Designing a nanobody against a Fic family protein

The target is a Fic family protein from Pseudomonadota: MYPPSYPPSYPQAIKLLTSLNNYDNQVITRQEWMDLLGLKDSRNFRKVYLNPALTAGLIEMTIPDKPNSPNQQYRLTTLGKAVVK

The starting nanobody, numbered sequentially along its chain: QVQLQESGGGLVQAGGSLRLSCAASGSDLSYTIVGWYRQAPGKEREFVAGIGVLDGTDYADSVKGRFTISRDNAKNTVYLQMNSLKPEDTAVYYCAVPRLLGARVRMRNLESYGYWGQGTQVTVSS

This is the structural model for those sequences.
Amino acid sequence: MYPPSYPPSYPQAIKLLTSLNNYDNQVITRQEWMDLLGLKDSRNFRKVYLNPALTAGLIEMTIPDKPNSPNQQYRLTTLGKAVVK
Amino acid sequence: QVQLQESGGGLVQAGGSLRLSCAASGSDLSYTIVGWYRQAPGKEREFVAGIGVLDGTDYADSVKGRFTISRDNAKNTVYLQMNSLKPEDTAVYYCAVPRLLGARVRMRNLESYGYWGQGTQVTVSS
């Protein structure tokens, strides 16, 4: 099931989530994810990809109590895993 | 069993162009990083160019502006367009993909790549 309002195109969203699903241990930092995707602009990545995926419930923080933690990582939710199946 | 096959190498005069291809089987290049590396005689294998899952690219400073990496997902193939070639570009060129995507995987990190092609020779005469 794909959330109705996800700002990246559907093919890009699938590639984003699939890259994390294929990632070892399925937990990734923002910088690791950007490197994997080939993206260099951190503000644009947060605005266009990261934050919308969080808002749509497709990914979640591993340290939700400290959103700005330098150790923050992201993983797929159950919904996010269902989307990339 | 991932297999990578480079092609398109050869002898070319300085200022000329070549296009290298890296065709893959056993791995869908749409969902991984792909790197091009080169090794000149007596030197270590060095990063040339990389392309990420969302087609973002990175280049070694020595080739920036002259080389272009691209991907054709329908053909499961990555290309390296090499323009304005110089004698110092002479090397065996390899394409490579990671065995696993993980915490130390970066386009520029040689140790990220676990599957390599056999290489294609590029020789640039002056």

All structures and binding effects here are computed, not measured, and may be mistaken.

Binder G52, in CDR2, grazes target L36, L37 and G38. What does G52->A do?

Prediction: The variant is less likely to bind, by the model, and cannot be placed reliably. An added methyl may crowd the target backbone without offering a hydrogen bond in return.

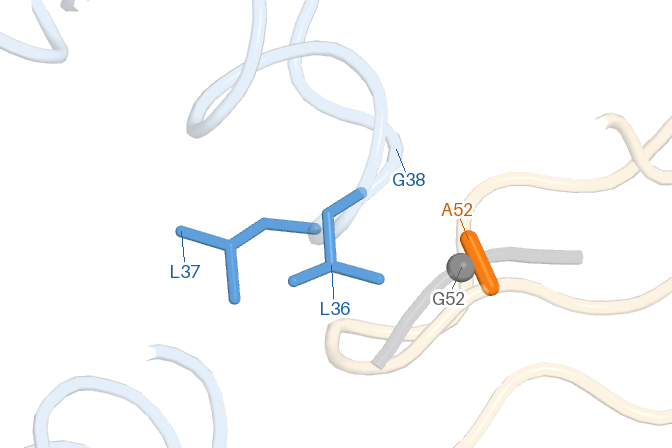
G52->A beside target L36, L37 and G38, with the old side chain gray, the new one orange and target residues blue. Each close-up shows one of several predicted models, with close polar atoms joined by dashes; the discussion ignores those that don't recur across predictions.

Binder L54, also in CDR2, rests against target Q12, K15, L37 and Y49, and forms a backbone hydrogen bond with L37. How does L54->Y fare?

Prediction: Predicted affinity is much lower, and no dependable pose emerges. The rigid ring and its hydroxyl probably fit poorly where leucine nestles.

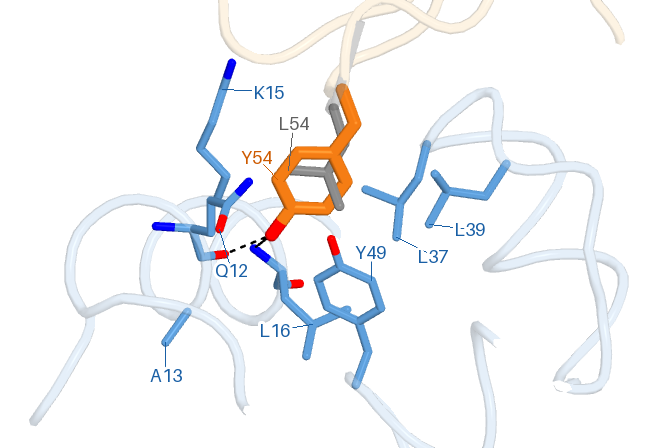
L54->Y among target Q12, K15, L37, L39 and Y49.

In CDR3, binder V105 has no lasting contact with the target. What follows from V105->L?

Prediction: The substitution is computed to be favorable and joins the best design so far. L105 lies against target Y23, E32 and L36 and makes a backbone hydrogen bond to E32. Binder L100 gains contact with Y23, while L101 lets go of the target. Leucine's extra reach seems to let it cover this largely hydrophobic patch.

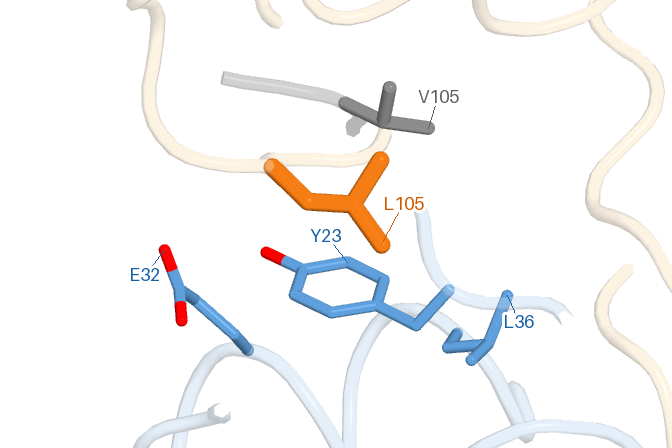
V105->L near target Y23, E32 and L36.

Binder G52 still only brushes target L36, L37 and G38. What about G52->T?

Prediction: By the model, binding is far less likely. T52 contacts L37 and G38 and hydrogen-bonds to the L37 backbone, but the pose shifts. Despite gains near target N22 and Y23, binder V53 loses its backbone bond to L37, L54 leaves Y49, and I33 leaves D35. In this setting, the rearrangement apparently costs more than it returns.

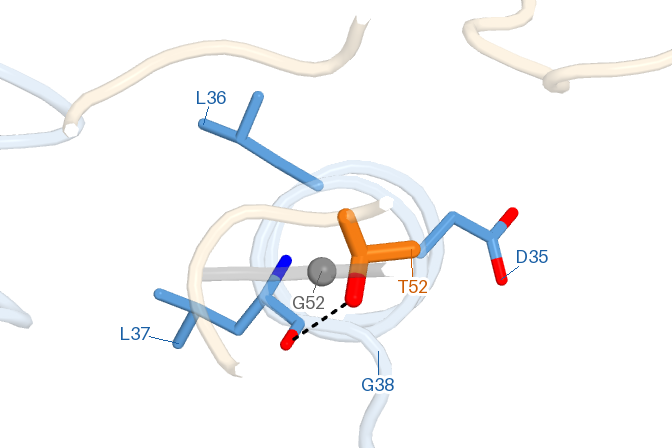
G52->T next to target D35, L36, L37 and G38.

Binder D58, in CDR2, forms a salt bridge with target K40. What is the effect of D58->L?

Prediction: Predicted affinity falls sharply, leaving the pose uncertain. Leucine cannot pair with a positive charge, so the lost salt bridge is a plausible cause.

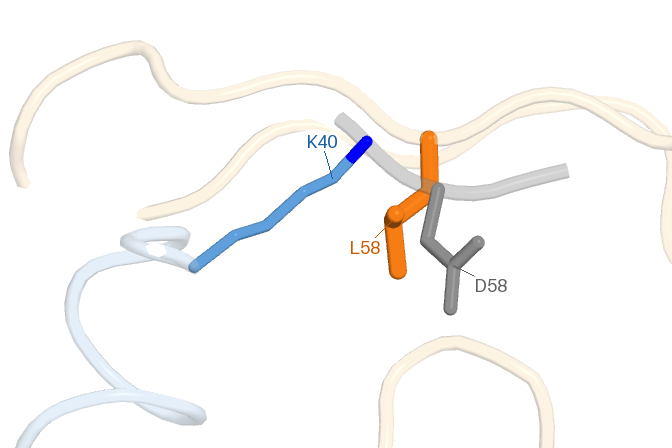
D58->L facing target K40.

Binder R106, in CDR3, makes only glancing contact with target D35. How does R106->F compare?

Prediction: It is computed to be strongly unfavorable, with no reliable placement. So faint a contact explains little, though arginine's charge may suit the acidic surface around target E32 and D35.

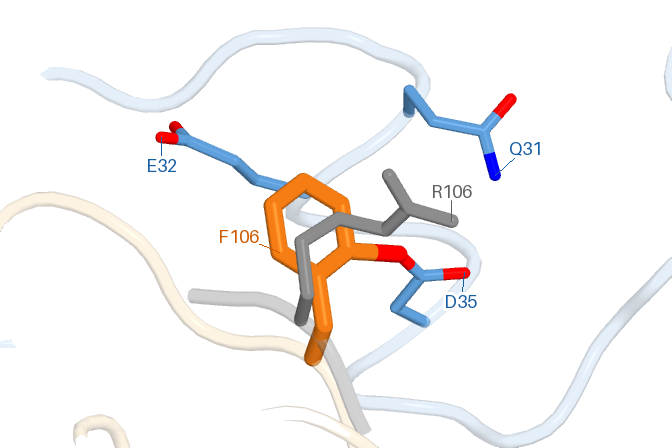
R106->F near target Q31, E32 and D35.

Binder I33, in CDR1, sits against target D35 and L36. What happens with I33->W?

Prediction: This variant is much less likely to bind, by the model. W33 touches the same two residues, but binder D58 loses contact with target K40, and the backbone hydrogen bonds from binder L100 to D24 and M107 to D35 disappear. The large ring may push neighboring loops out of position.

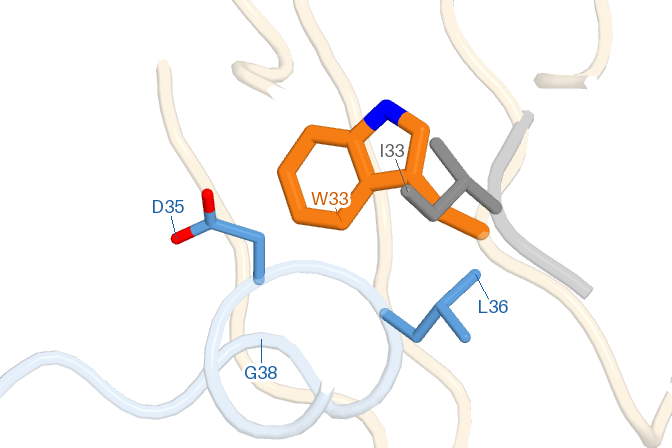
I33->W beside target D35, L36 and G38.

Binder G56, in CDR2, skims target L37 and G38. What does G56->R bring?

Prediction: Predicted affinity is far lower, and the model settles on no clear pose. The loop may need glycine's flexibility or lack room for a long, charged side chain.

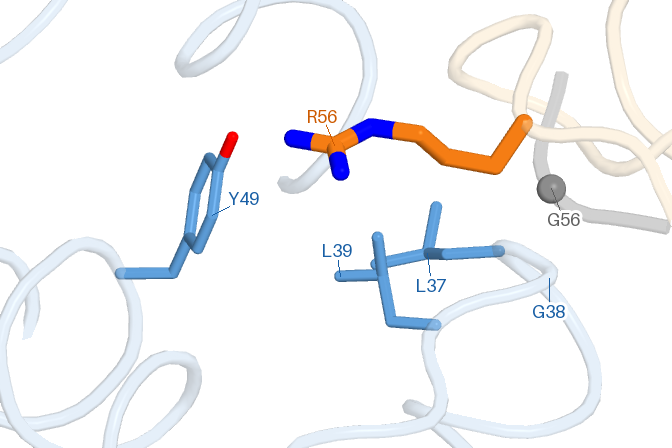
G56->R near target L37, G38, L39 and Y49.

Binder Y31, in CDR1, leans on target K15 and T18. Binder V53 contacts K15, S19, L36 and L37, and binder L54 contacts K15, L37, L39 and Y49; both form backbone hydrogen bonds with the target. How do Y31->F, V53->P and L54->T fare together?

Prediction: The combination is computed to be very unfavorable and yields no trustworthy pose. Proline has no backbone NH to donate, and threonine offers less hydrophobic surface than leucine, but no single substitution can be blamed.

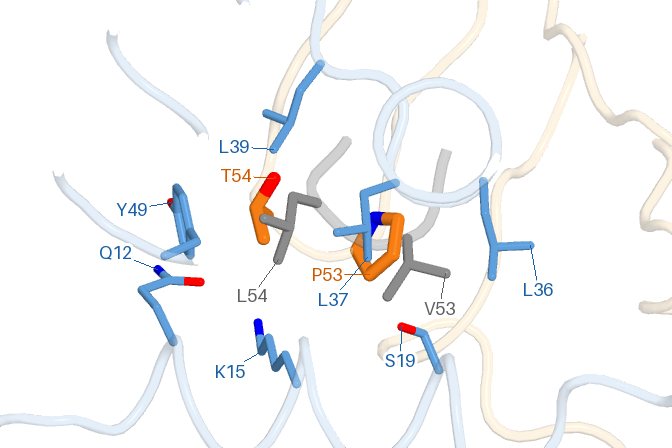
V53->P and L54->T among target K15, S19, L36, L37, L39 and Y49.

Binder L105 covers target Y23, E32 and L36, with a backbone hydrogen bond to E32. What comes of L105->Y?

Prediction: Predicted affinity is lower. Y105 keeps no stable contact, binder L100 leaves Y23, and L101 returns to its starting contacts. Tyrosine is presumably too bulky for the spot leucine fills.

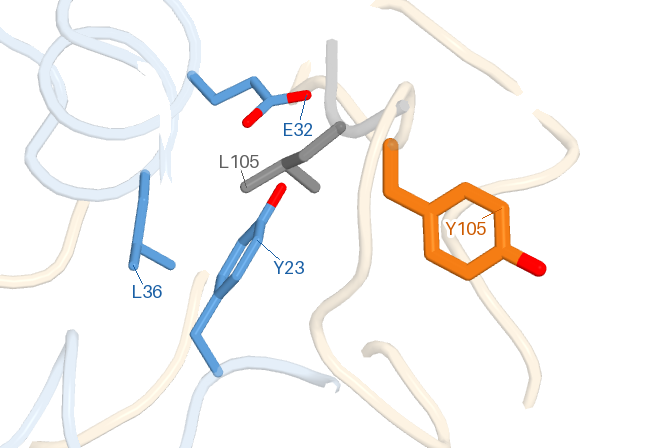
L105->Y near target Y23, E32 and L36.

Binder D28, in CDR1, and L101 and A103, in CDR3, all lack persistent target contacts. What do D28->N, L101->S and A103->G do together?

Prediction: The model finds this variant more likely to bind, and it becomes the best design so far. S101 meets target D24, G103 brushes Y23 and E32, and N28 stays out of contact. Binder R104 gains a backbone hydrogen bond to E32, and L100 now bonds to D24 backbone to backbone. Smaller side chains may help CDR3 settle, but the credit belongs to the set.

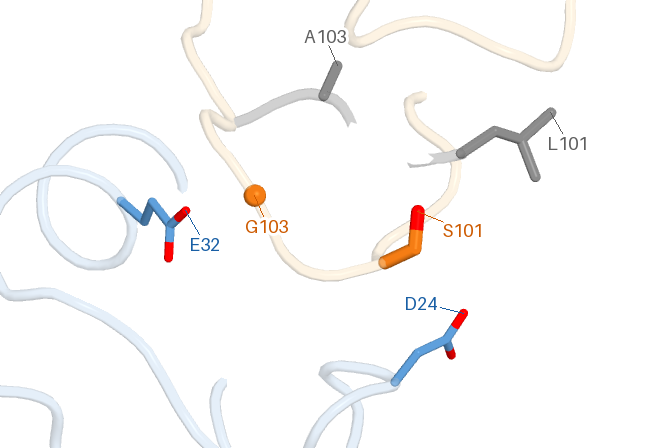
L101->S and A103->G near target D24 and E32, with the old binder laid onto the new pose.

Binder D55, in CDR2, lightly touches target L37. What is the result of D55->S?

Prediction: Predicted affinity is about the same, and the substitution is not kept. Serine makes the same faint contact, suggesting that the negative charge is dispensable.

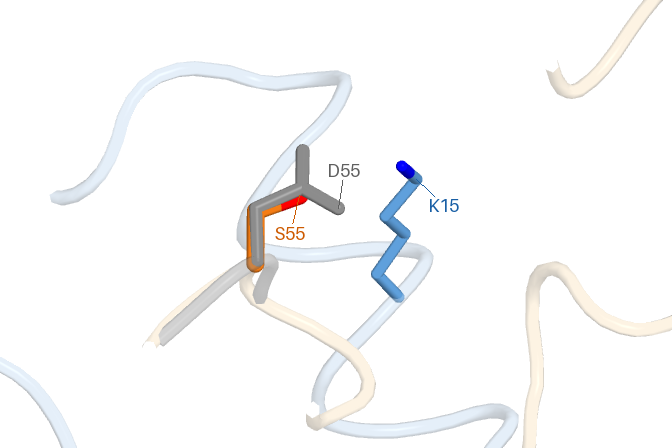
D55->S near target K15.

With that same aspartate still grazing target L37, what about D55->R?

Prediction: Binding becomes far less likely, by the model, despite a new backbone hydrogen bond from binder G102 to target N25. R55 brings a positive charge close to target K15. Repulsion would explain why arginine is penalized while neutral serine is tolerated.

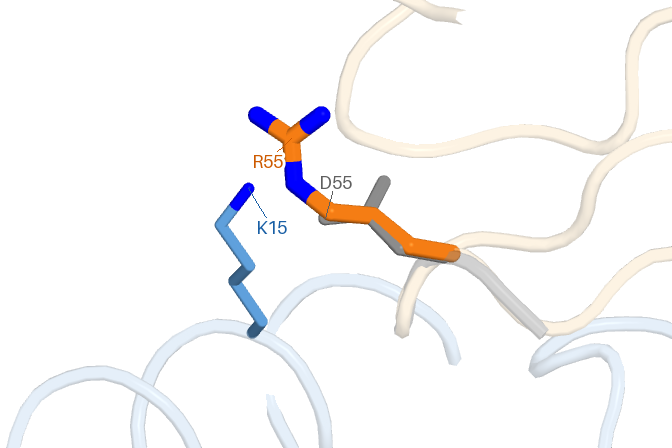
D55->R near target K15.

Binder G52 remains in light contact with target L36, L37 and G38. How does G52->T fare in the design that now carries N28, S101 and G103?

Prediction: Here it is computed to be favorable, and it is carried forward. T52 again hydrogen-bonds to the L37 backbone and contacts G38, and the pose again shifts. Binder Y31 gains target S19, L100 gains I28, and S101 makes a backbone hydrogen bond to E32. Binder V53 loses K15 and its bond to L37, and I33 loses D35. The three intervening substitutions appear to let the loops accommodate a shift that was costly before.

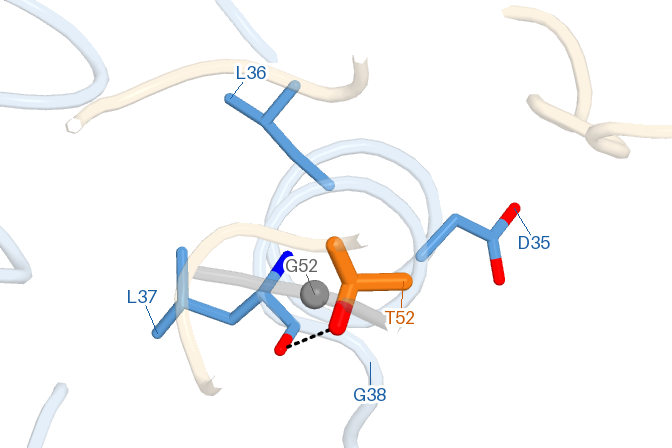
G52->T beside target D35, L36, L37 and G38.

Binder S27, in CDR1, hydrogen-bonds to target N22. What does S27->Q do?

Prediction: Predicted affinity is essentially unchanged, so serine stays. Q27 lies against N22 and Y23 instead, and binder Y31 gains a backbone hydrogen bond to N22. The exchange looks roughly even.

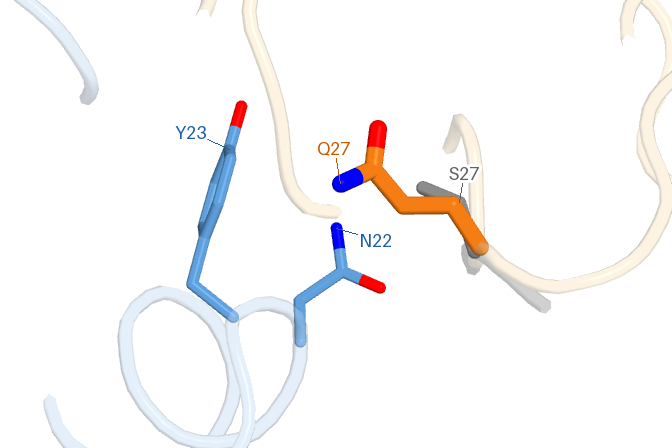
S27->Q next to target N22 and Y23.

Binder P98, in CDR3, hydrogen-bonds through its backbone to target Y23. How does P98->W turn out?

Prediction: Predicted affinity drops steeply. W98 rests on Y23, binder R106 gains a salt bridge with D35, and V53 regains K15. However, binder L105 loses its hold on D35 and L36. Replacing a compact, rigid proline with a large ring probably reshapes CDR3.

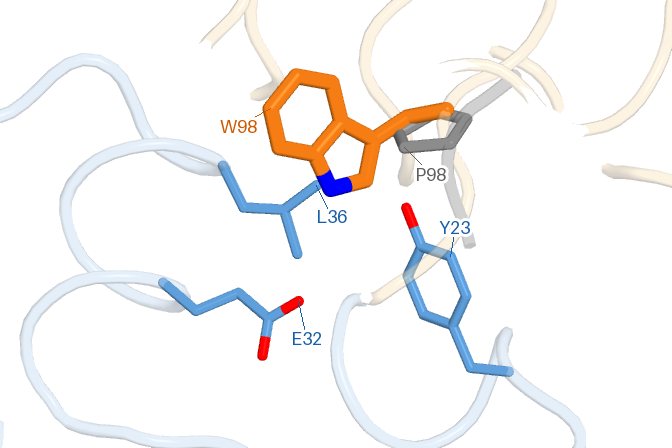
P98->W near target Y23, E32 and L36.

Binder Y31 now lies along target K15, T18 and S19. Binder S101 has its backbone bond to E32, and L105 contacts E32, D35 and L36, with a backbone bond to D35. What follows from Y31->G, S101->F and L105->V together?

Prediction: The set is computed to be unfavorable and is not kept. Both backbone bonds survive and binder T52 gains contact with L37, but G31 merely skims T18, S19 and N22, and V105 contacts only D35. Lost packing is a likely reason, though the three effects cannot be separated.

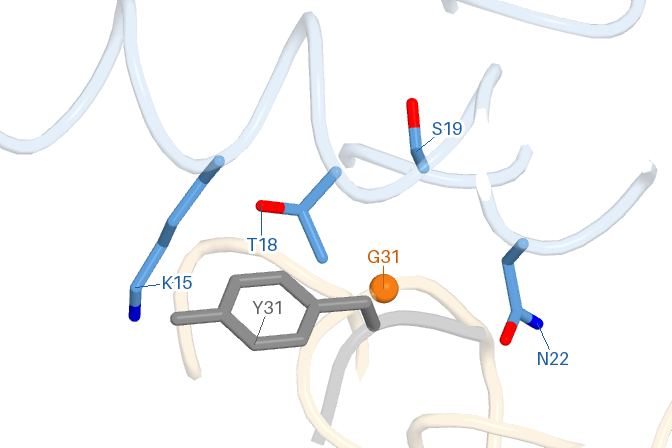
Y31->G beside target K15, T18, S19 and N22.

The best design overall carries D28->N, G52->T, L101->S, A103->G and V105->L. Its modelled interface is confident, and its predicted affinity is much higher than that of the start.

The final sequence: QVQLQESGGGLVQAGGSLRLSCAASGSNLSYTIVGWYRQAPGKEREFVAGITVLDGTDYADSVKGRFTISRDNAKNTVYLQMNSLKPEDTAVYYCAVPRLSGGRLRMRNLESYGYWGQGTQVTVSS

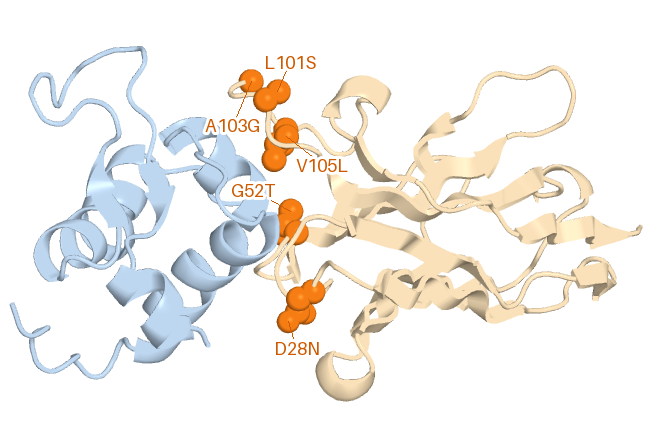
The final complex, with the target pale blue, the binder pale orange and side chains that differ from the start as orange spheres.

Against this target, the predictions favor medium-sized hydrophobic side chains around target L36, L37 and L39, supplied by binder I33, V53, L54 and L105, with V53 and L54 also pairing with the target backbone. Threonine at binder 52 adds a hydrogen bond there, but is favored only after the joint change to N28, S101 and G103. Binder Y31 covers target K15, T18 and S19, while polar S27, N28 and T32 bond to N22 and Y23. In CDR3, P98 and L100 meet target Y23, the backbone of S101 and G102 bonds to E32, and R104 forms a salt bridge with D35.

The predictions also favor keeping binder G56, D58 and R106, although these were tested only in earlier designs. Binder 27 tolerates glutamine, and 55 tolerates serine. They disfavor large aromatic rings at binder 33, 54, 98, 105 and 106, and a positive charge at 55, next to target K15.